Client: The target is a bacterial ribonuclease P protein component: MTGSRIPPDEARGGNCERLLPGERLRRRADYLRCYRTGRRRHGAFAILYFVPNQLGHPRIGITASRKVGKAVARQKLKRRIREIYRRWKDRGKLPALDLVIHLKPEARGADFQAFQAELLHLFSGLLHRRERAG

The starting nanobody, numbered sequentially along its chain, is: EVKLVESGGGLVQPGGSLRLSCAASGSISSLEITGWYRQTPGKQRDLVADIGNDGDTKYGDSVKGRFTISRDNTKNTVYLQMNSLKPEDTAVYYCYGMKIGDPDYWGQGTQVTVSS

Predicted structure:
Amino acid sequence: MTGSRIPPDEARGGNCERLLPGERLRRRADYLRCYRTGRRRHGAFAILYFVPNQLGHPRIGITASRKVGKAVARQKLKRRIREIYRRWKDRGKLPALDLVIHLKPEARGADFQAFQAELLHLFSGLLHRRERAG
Amino acid sequence: EVKLVESGGGLVQPGGSLRLSCAASGSISSLEITGWYRQTPGKQRDLVADIGNDGDTKYGDSVKGRFTISRDNTKNTVYLQMNSLKPEDTAVYYCYGMKIGDPDYWGQGTQVTVSS
């Protein structure tokens, strides 16, 4: 019988910097949908593949070229991307889209500040369409 | 780098069948999605069928039930079996490949003409 175990961090909702499970793109079919649309933004270290969804909120998935490094190195970079996304100040302004962030081989050994600046620039390009109204 | 080459197009009567093949010069397993689009003069390319590297397929509404896409990784080839062909299926058929990280790959096209 187990007693209840309540890890305080996991039991609390409301940490707005945490990436909730529903904010992660997990199913293969949803990744294929992003690839099928052809909507893309290119950077030096990453490519974004994205498509609108019907969920009312964004979801992200992260893939990496095998040329980025071995599995441990790729997982380390994926954690850094989740952290950059989670801490991004305009994250709450994203439209409801599914987004795959693909790490290019050039991400291997990239300077962290340059890498972070580029990712934030790519994310910011997803924010609008306000220019259509004015 | 991948090159895609189509074959199997031609002239066929309504109700007939054709099988298109698309041979890849690189490993077809590196493509997340492979498939076929078609284009009639003056129109954009429309999806006919695609298949993911996990076997998941998608078909355009006008071809469901008549066309079957398949993929043979051993032969580096994607096939489109086209049954119950109609004059409306007349088009240039392009092999398509999506490799994550690259621009999309397209073949040069093969003509399919359905006419009596």

Consultant: Every structure and outcome here is a computed prediction, with no experiment behind it.

Client: How would K58S change the binder's engagement with the target?

Consultant: It weakens predicted engagement. K58, in the binder's CDR2, lies against R36 on a target helix, whereas serine hardly reaches it. Both original residues are positive, so the lysine's value probably lies in its long hydrocarbon stem. The starting design remains the incumbent, our best so far.

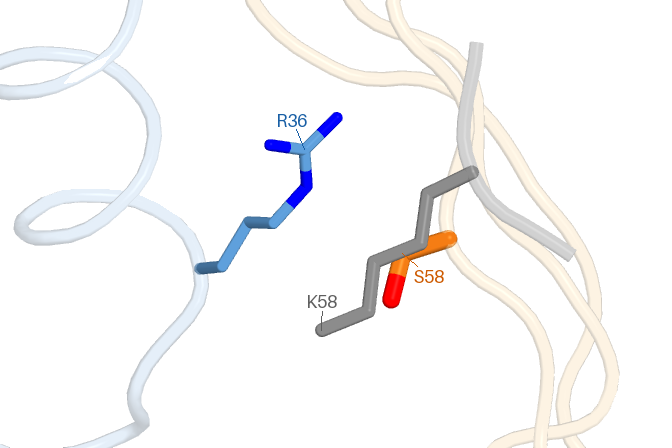
K58S beside target R36, with the old side chain gray, the new one orange and target residues blue. Throughout, dashed lines are the polar contacts of just the one model drawn; the text goes by what most predictions agree on, which may be fewer bonds.

Client: What's the binding verdict on N53Q, K58L and D104P together?

Consultant: Unfavorable: much weaker predicted binding. In the incumbent, CDR2's N53 hydrogen-bonds to target R28, K58 rests on R36, and CDR3's D104 forms a salt bridge with target R40. Proline cannot supply that charge and restricts the backbone, but the variant has no reliable pose, so no single swap can be blamed.

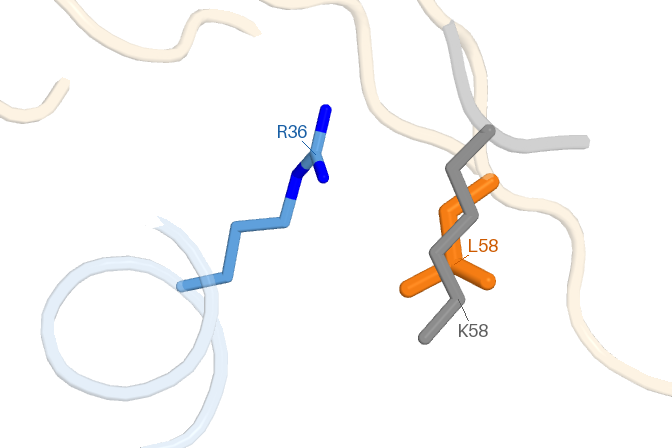
K58L beside target R36.

Client: Do D54E, I100Q and D102F weaken or strengthen binding?

Consultant: They weaken it sharply in the prediction, leaving its placement uncertain. Binder D54 lies against target R28, and D102 only grazes R40. CDR3's I100 nestles among target Y35, Y49 and H102, where a polar glutamine may suit the rings less well than a hydrocarbon does.

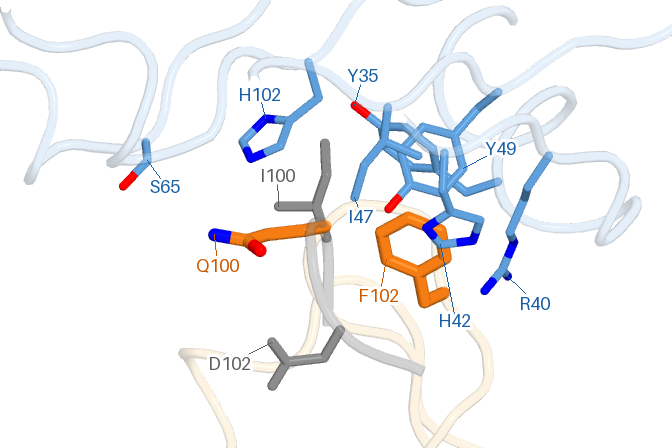
I100Q and D102F, overlaid on the incumbent's pose, near target Y35, R40, Y49 and H102.

Client: How would I33E, M98F and G101M change engagement?

Consultant: Predicted engagement falls steeply, and no dependable complex emerges. CDR1's I33 ordinarily touches target Y35 and R36, CDR3's M98 meets Y35 and Y49, and G101's backbone hydrogen-bonds to Y49. Burying a charge at 33 or crowding the loop at 101 could be costly, though this step cannot separate the swaps.

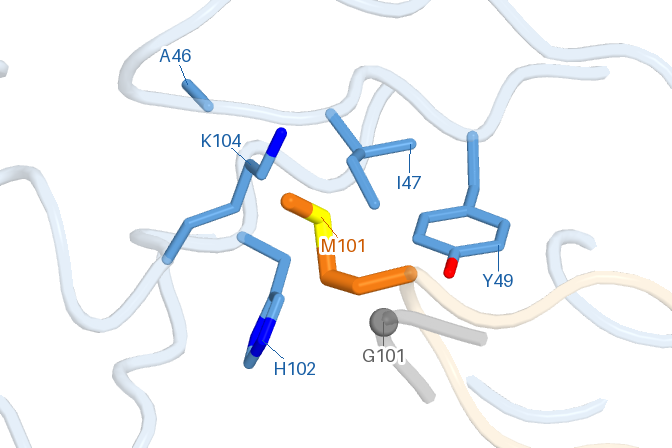
G101M, overlaid on the incumbent's pose, near target I47, Y49 and H102.

Client: What's the verdict on D50S, D56G and I100V?

Consultant: Favorable: stronger predicted binding, and this becomes the incumbent. Both CDR2 aspartates give up salt bridges to target R36. S50 hydrogen-bonds to it instead, while G56 just brushes it. V100 keeps isoleucine's contacts with Y35, Y49 and H102. Elsewhere, binder E32 gains contact with target L32, and binder I33 loses Y35. Perhaps smaller residues let the surfaces settle together better, but the credit belongs to the set.

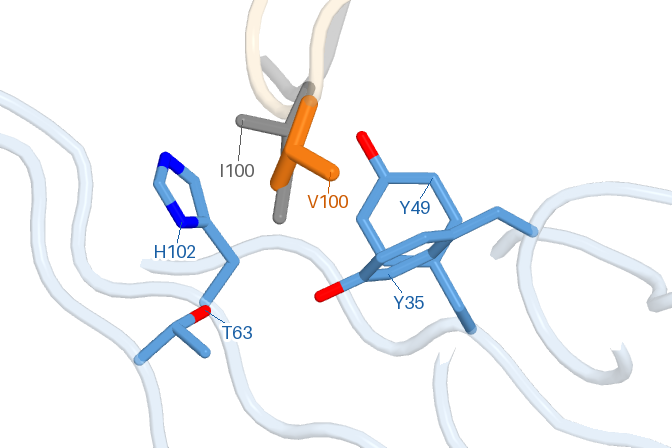
I100V among target Y35, Y49, T63 and H102.

Client: Do S50W, N53I and D104W weaken or strengthen binding?

Consultant: They greatly weaken modelled binding, with no trustworthy pose. The incumbent's S50, N53 and D104 make polar contacts with target R36, R28 and R40, respectively. Replacing them with largely hydrophobic side chains plausibly deprives those arginines of partners.

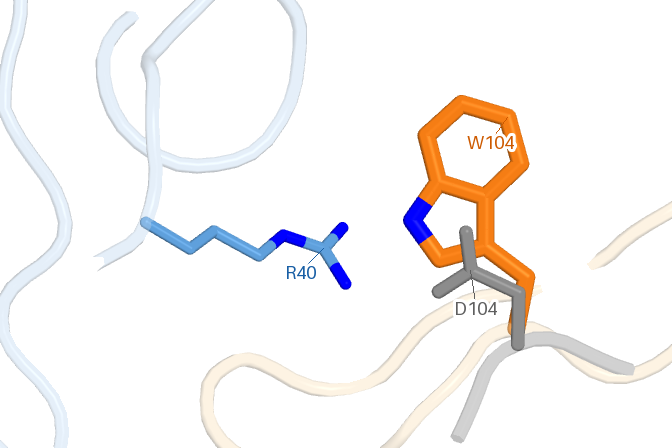
D104W, overlaid on the incumbent's pose, beside target R40.

Client: How would E32Q, N53S and D102S change engagement?

Consultant: They leave predicted engagement about the same, so the incumbent stays. Binder Q32 lies against target L32 and Y35 just as glutamate does, and S53 preserves the hydrogen bond to R28. Neither residue at binder position 102 has a lasting contact. Similar shape at 32 and a hydrogen-bonding group at 53 seem sufficient here.

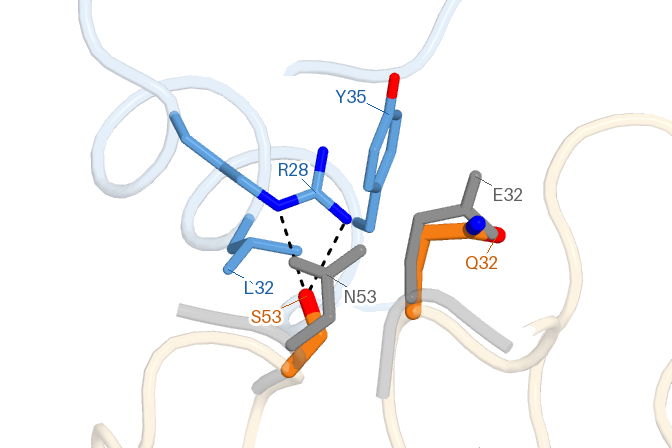
E32Q and N53S near target R28, L32 and Y35.

Client: What's the verdict on M98W alone?

Consultant: Unfavorable: far weaker predicted binding. The binder's flexible methionine fits against target Y35 and Y49, whereas the tryptophan variant cannot be placed with confidence. Its rigid double ring is probably too large or the wrong shape for that space.

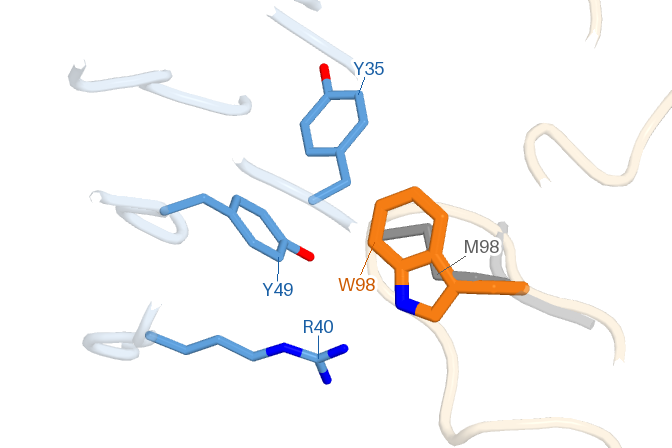
M98W near target Y35, R40 and Y49.

Client: Does M98F weaken or strengthen binding?

Consultant: It strengthens predicted binding and joins the incumbent. Phenylalanine keeps the contacts with target Y35 and Y49 and also reaches R40, while binder I33 regains Y35. A single flat ring apparently fills the space between the target's helix and strands without tryptophan's bulk. The earlier loss involving M98F therefore likely reflects its companion swaps or the different background.

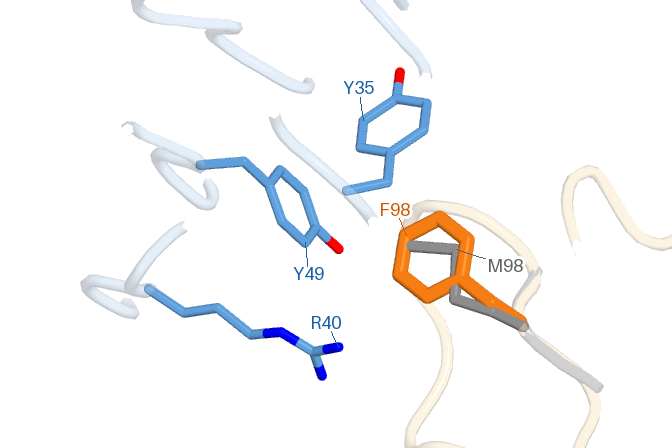
M98F near target Y35, R40 and Y49.

Client: How would I51T, F98E and G101L change engagement?

Consultant: They weaken it severely in the prediction, and the pose becomes unreliable. Binder I51 scarcely meets target R36. More suspect are trading F98's ring for a charge beside the target's tyrosines, and adding a side chain at G101, whose backbone bonds to Y49.

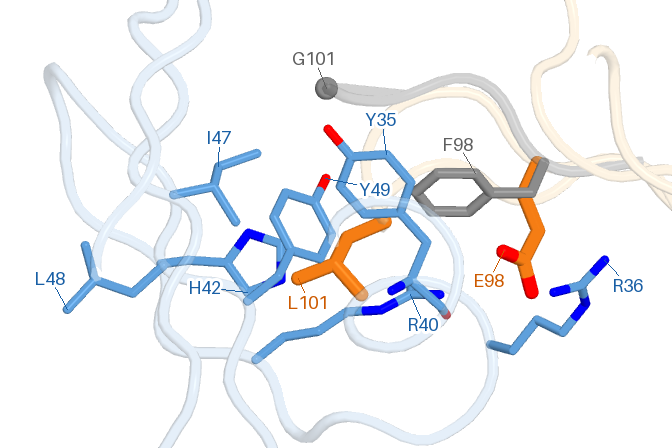
F98E and G101L, overlaid on the incumbent's pose, near target Y35, R40, I47 and Y49.

Client: What's the verdict on G56D?

Consultant: Unfavorable: weaker predicted binding. In the current incumbent, G56 makes a backbone hydrogen bond to target R36. Aspartate keeps that bond and adds a salt bridge, so the contacts don't explain the loss. Glycine's backbone freedom, or the cost of stripping water from a carboxylate, may matter. G56 stays.

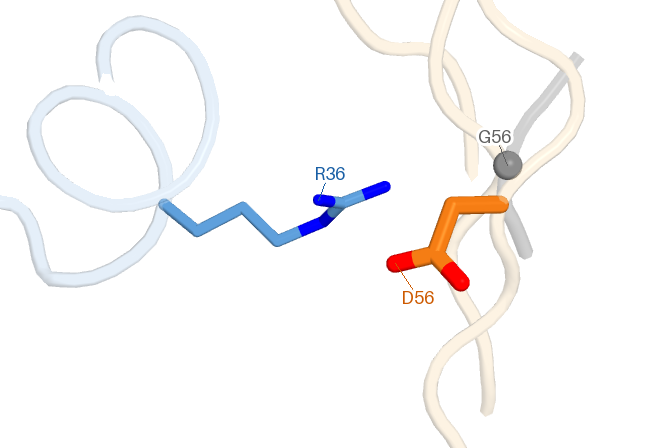
G56D beside target R36.

Client: Do I51V, Y96F and F98G weaken or strengthen binding?

Consultant: They weaken predicted binding greatly, with no convincing arrangement of the pair. Binder I51 and Y96 only skim target R36 and R40, respectively, and their swaps are conservative. The likelier cause is F98G, which removes the whole ring lying against Y35, R40 and Y49.

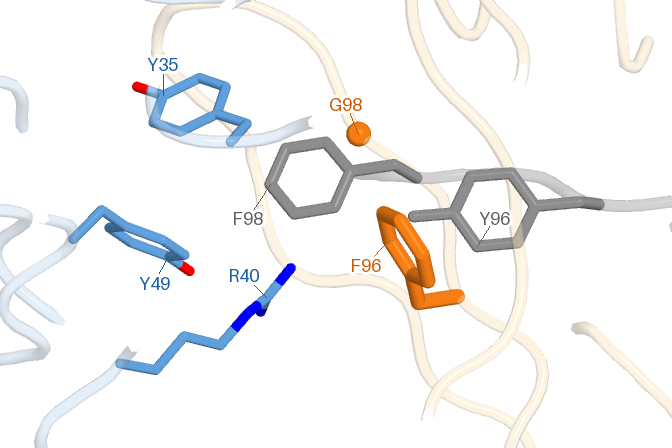
Y96F and F98G near target Y35, R40 and Y49.

Client: How would S50D, F98M and V100I change engagement?

Consultant: Predicted engagement drops far below the incumbent's. These reversions replace S50's hydroxyl at target R36, remove the ring at 98 and enlarge the side chain facing Y35, Y49 and H102. The result is the starting sequence with only D56G, yet it has no dependable pose. Glycine's benefit at 56 may thus rely on the other retained swaps.

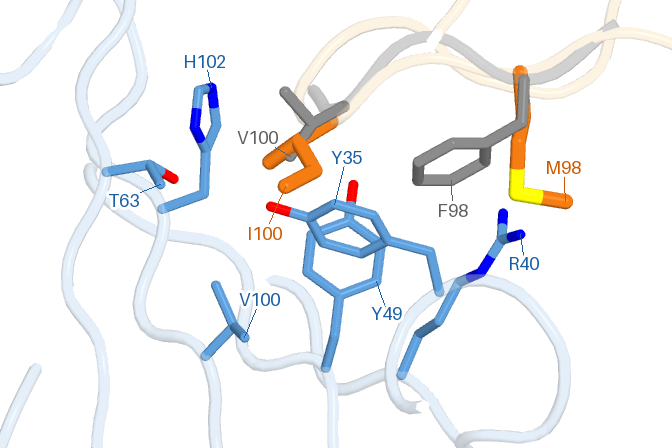
F98M and V100I, overlaid on the incumbent's pose, near target Y35, R40, Y49 and H102.

Client: What's the verdict on S50D, D54M and G101L?

Consultant: Unfavorable: much weaker predicted binding, and an unresolved position on the target. In the incumbent, S50 bonds to target R36, D54 now rests on L32, and G101 bonds to Y49. Methionine might seem a natural neighbor for leucine, but any benefit is hidden in a set that also puts bulk at 101.

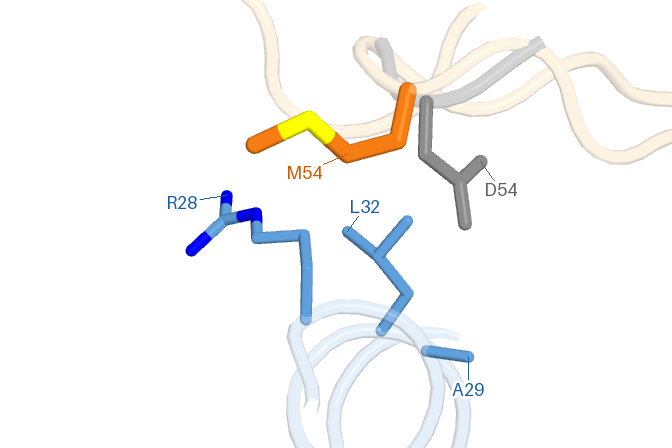
D54M, overlaid on the incumbent's pose, near target R28, A29 and L32.

Client: Do G52F, V100I and D102G weaken or strengthen binding?

Consultant: They are predicted to weaken it heavily, leaving no credible pose. CDR2's G52 sits at the edge of target L32 and R36, where a ring might collide with the helix. Isoleucine at 100 meets the same target residues as valine in the starting design, and binder D102 has no steady partner, so G52F is the leading suspect, though unproven.

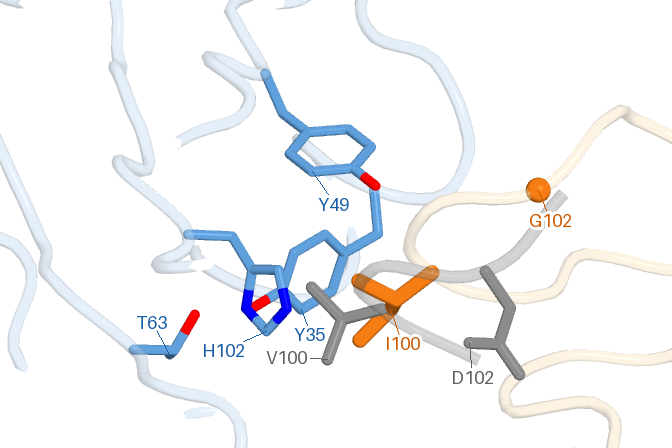
V100I and D102G, with target Y35, Y49, T63 and H102.

Client: How would I33L, S50G and K58V change engagement?

Consultant: They greatly reduce modelled engagement, and the binder's placement is doubtful. All three positions border target R36: I33 lies against it and Y35, S50 hydrogen-bonds to it, and K58 now only brushes it. Losing the hydroxyl while reshaping its neighbors may undo the fit around that arginine.

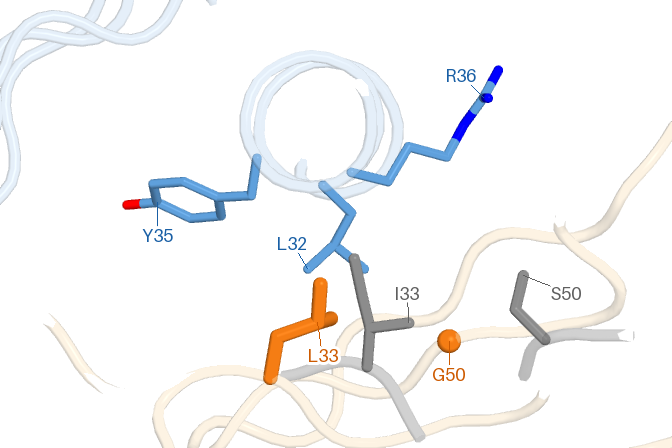
I33L and S50G near target L32, Y35 and R36.

Client: What's the verdict on I33R, Y96W and V100W?

Consultant: Unfavorable: far weaker predicted binding, without a secure pose. Arginine replaces I33's hydrocarbon contact with a positive charge beside target R36. Tryptophans replace Y96, on the fringe of R40, and the compact V100 among Y35, Y49 and H102. Repulsion and crowding are both plausible.

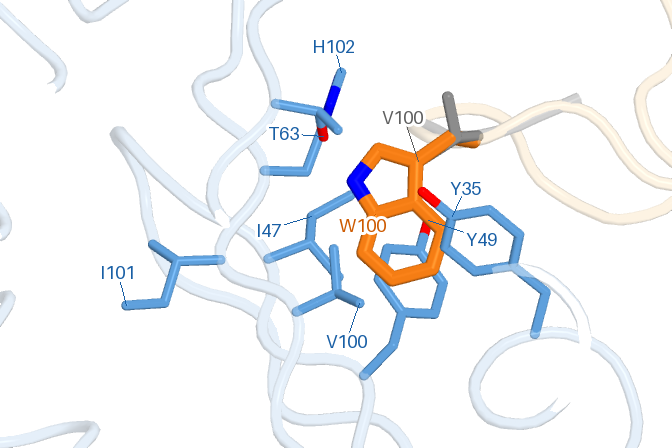
Binder V100W, overlaid on the incumbent's pose, near target Y35, Y49, T63 and H102.

Client: Do I33Y, S50W and F98Y weaken or strengthen binding?

Consultant: They weaken it drastically in the prediction, and no firm pose appears. Large rings replace I33 and S50 around target Y35 and R36, probably overfilling that region. F98Y adds a hydroxyl near Y35, R40 and Y49, but its own effect cannot be told apart.

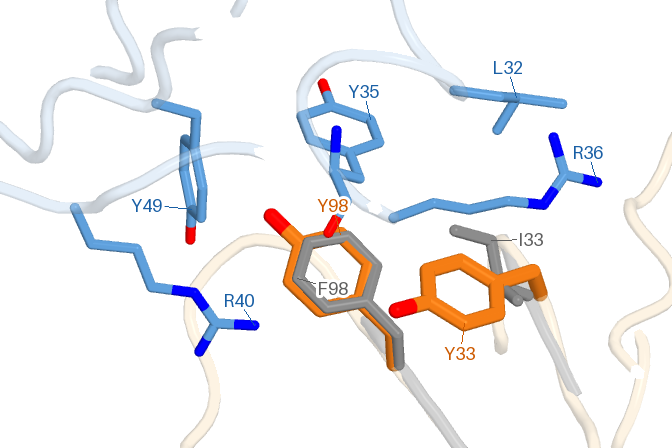
I33Y and F98Y, overlaid on the incumbent's pose, near target Y35, R36, R40 and Y49.

Client: Which design comes out best overall?

Consultant: The incumbent carrying D50S, D56G, M98F and I100V, with a confidently modelled interface and far better predicted binding than the start: EVKLVESGGGLVQPGGSLRLSCAASGSISSLEITGWYRQTPGKQRDLVASIGNDGGTKYGDSVKGRFTISRDNTKNTVYLQMNSLKPEDTAVYYCYGFKVGDPDYWGQGTQVTVSS

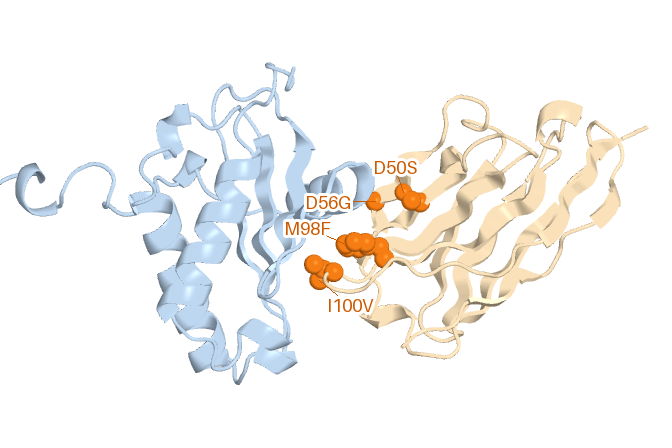
The final complex, with the target pale blue, the binder pale orange and side chains that differ from the start as orange spheres.

Client: What does this target want from a binder?

Consultant: The predictions favor well-fitted hydrophobic side chains against the target's Y35 and Y49. Binder F98 meets both and R40, V100 meets both and H102, and I33 covers Y35 and R36. The clearest evidence is at 98, where phenylalanine beats methionine and tryptophan does far worse.

Around target R36, they favor small residues: S50 offering a hydroxyl and G56 its backbone. Binder K58 is worth keeping, since serine there sets the starting design back. Target R28 takes a hydrogen bond from binder N53 and a salt bridge from E32, though serine and glutamine are tolerated there. Binder E32 and D54 also cover target L32, while D104 pairs with R40 and G101's backbone bonds to Y49.

The predictions argue against adding an acid simply because an arginine is near, as G56D shows. More tentatively, since these swaps come only in groups, they disfavor charge at binder positions 33 and 98, large rings at 33, 50, 52 and 100, and bulky replacements for G101.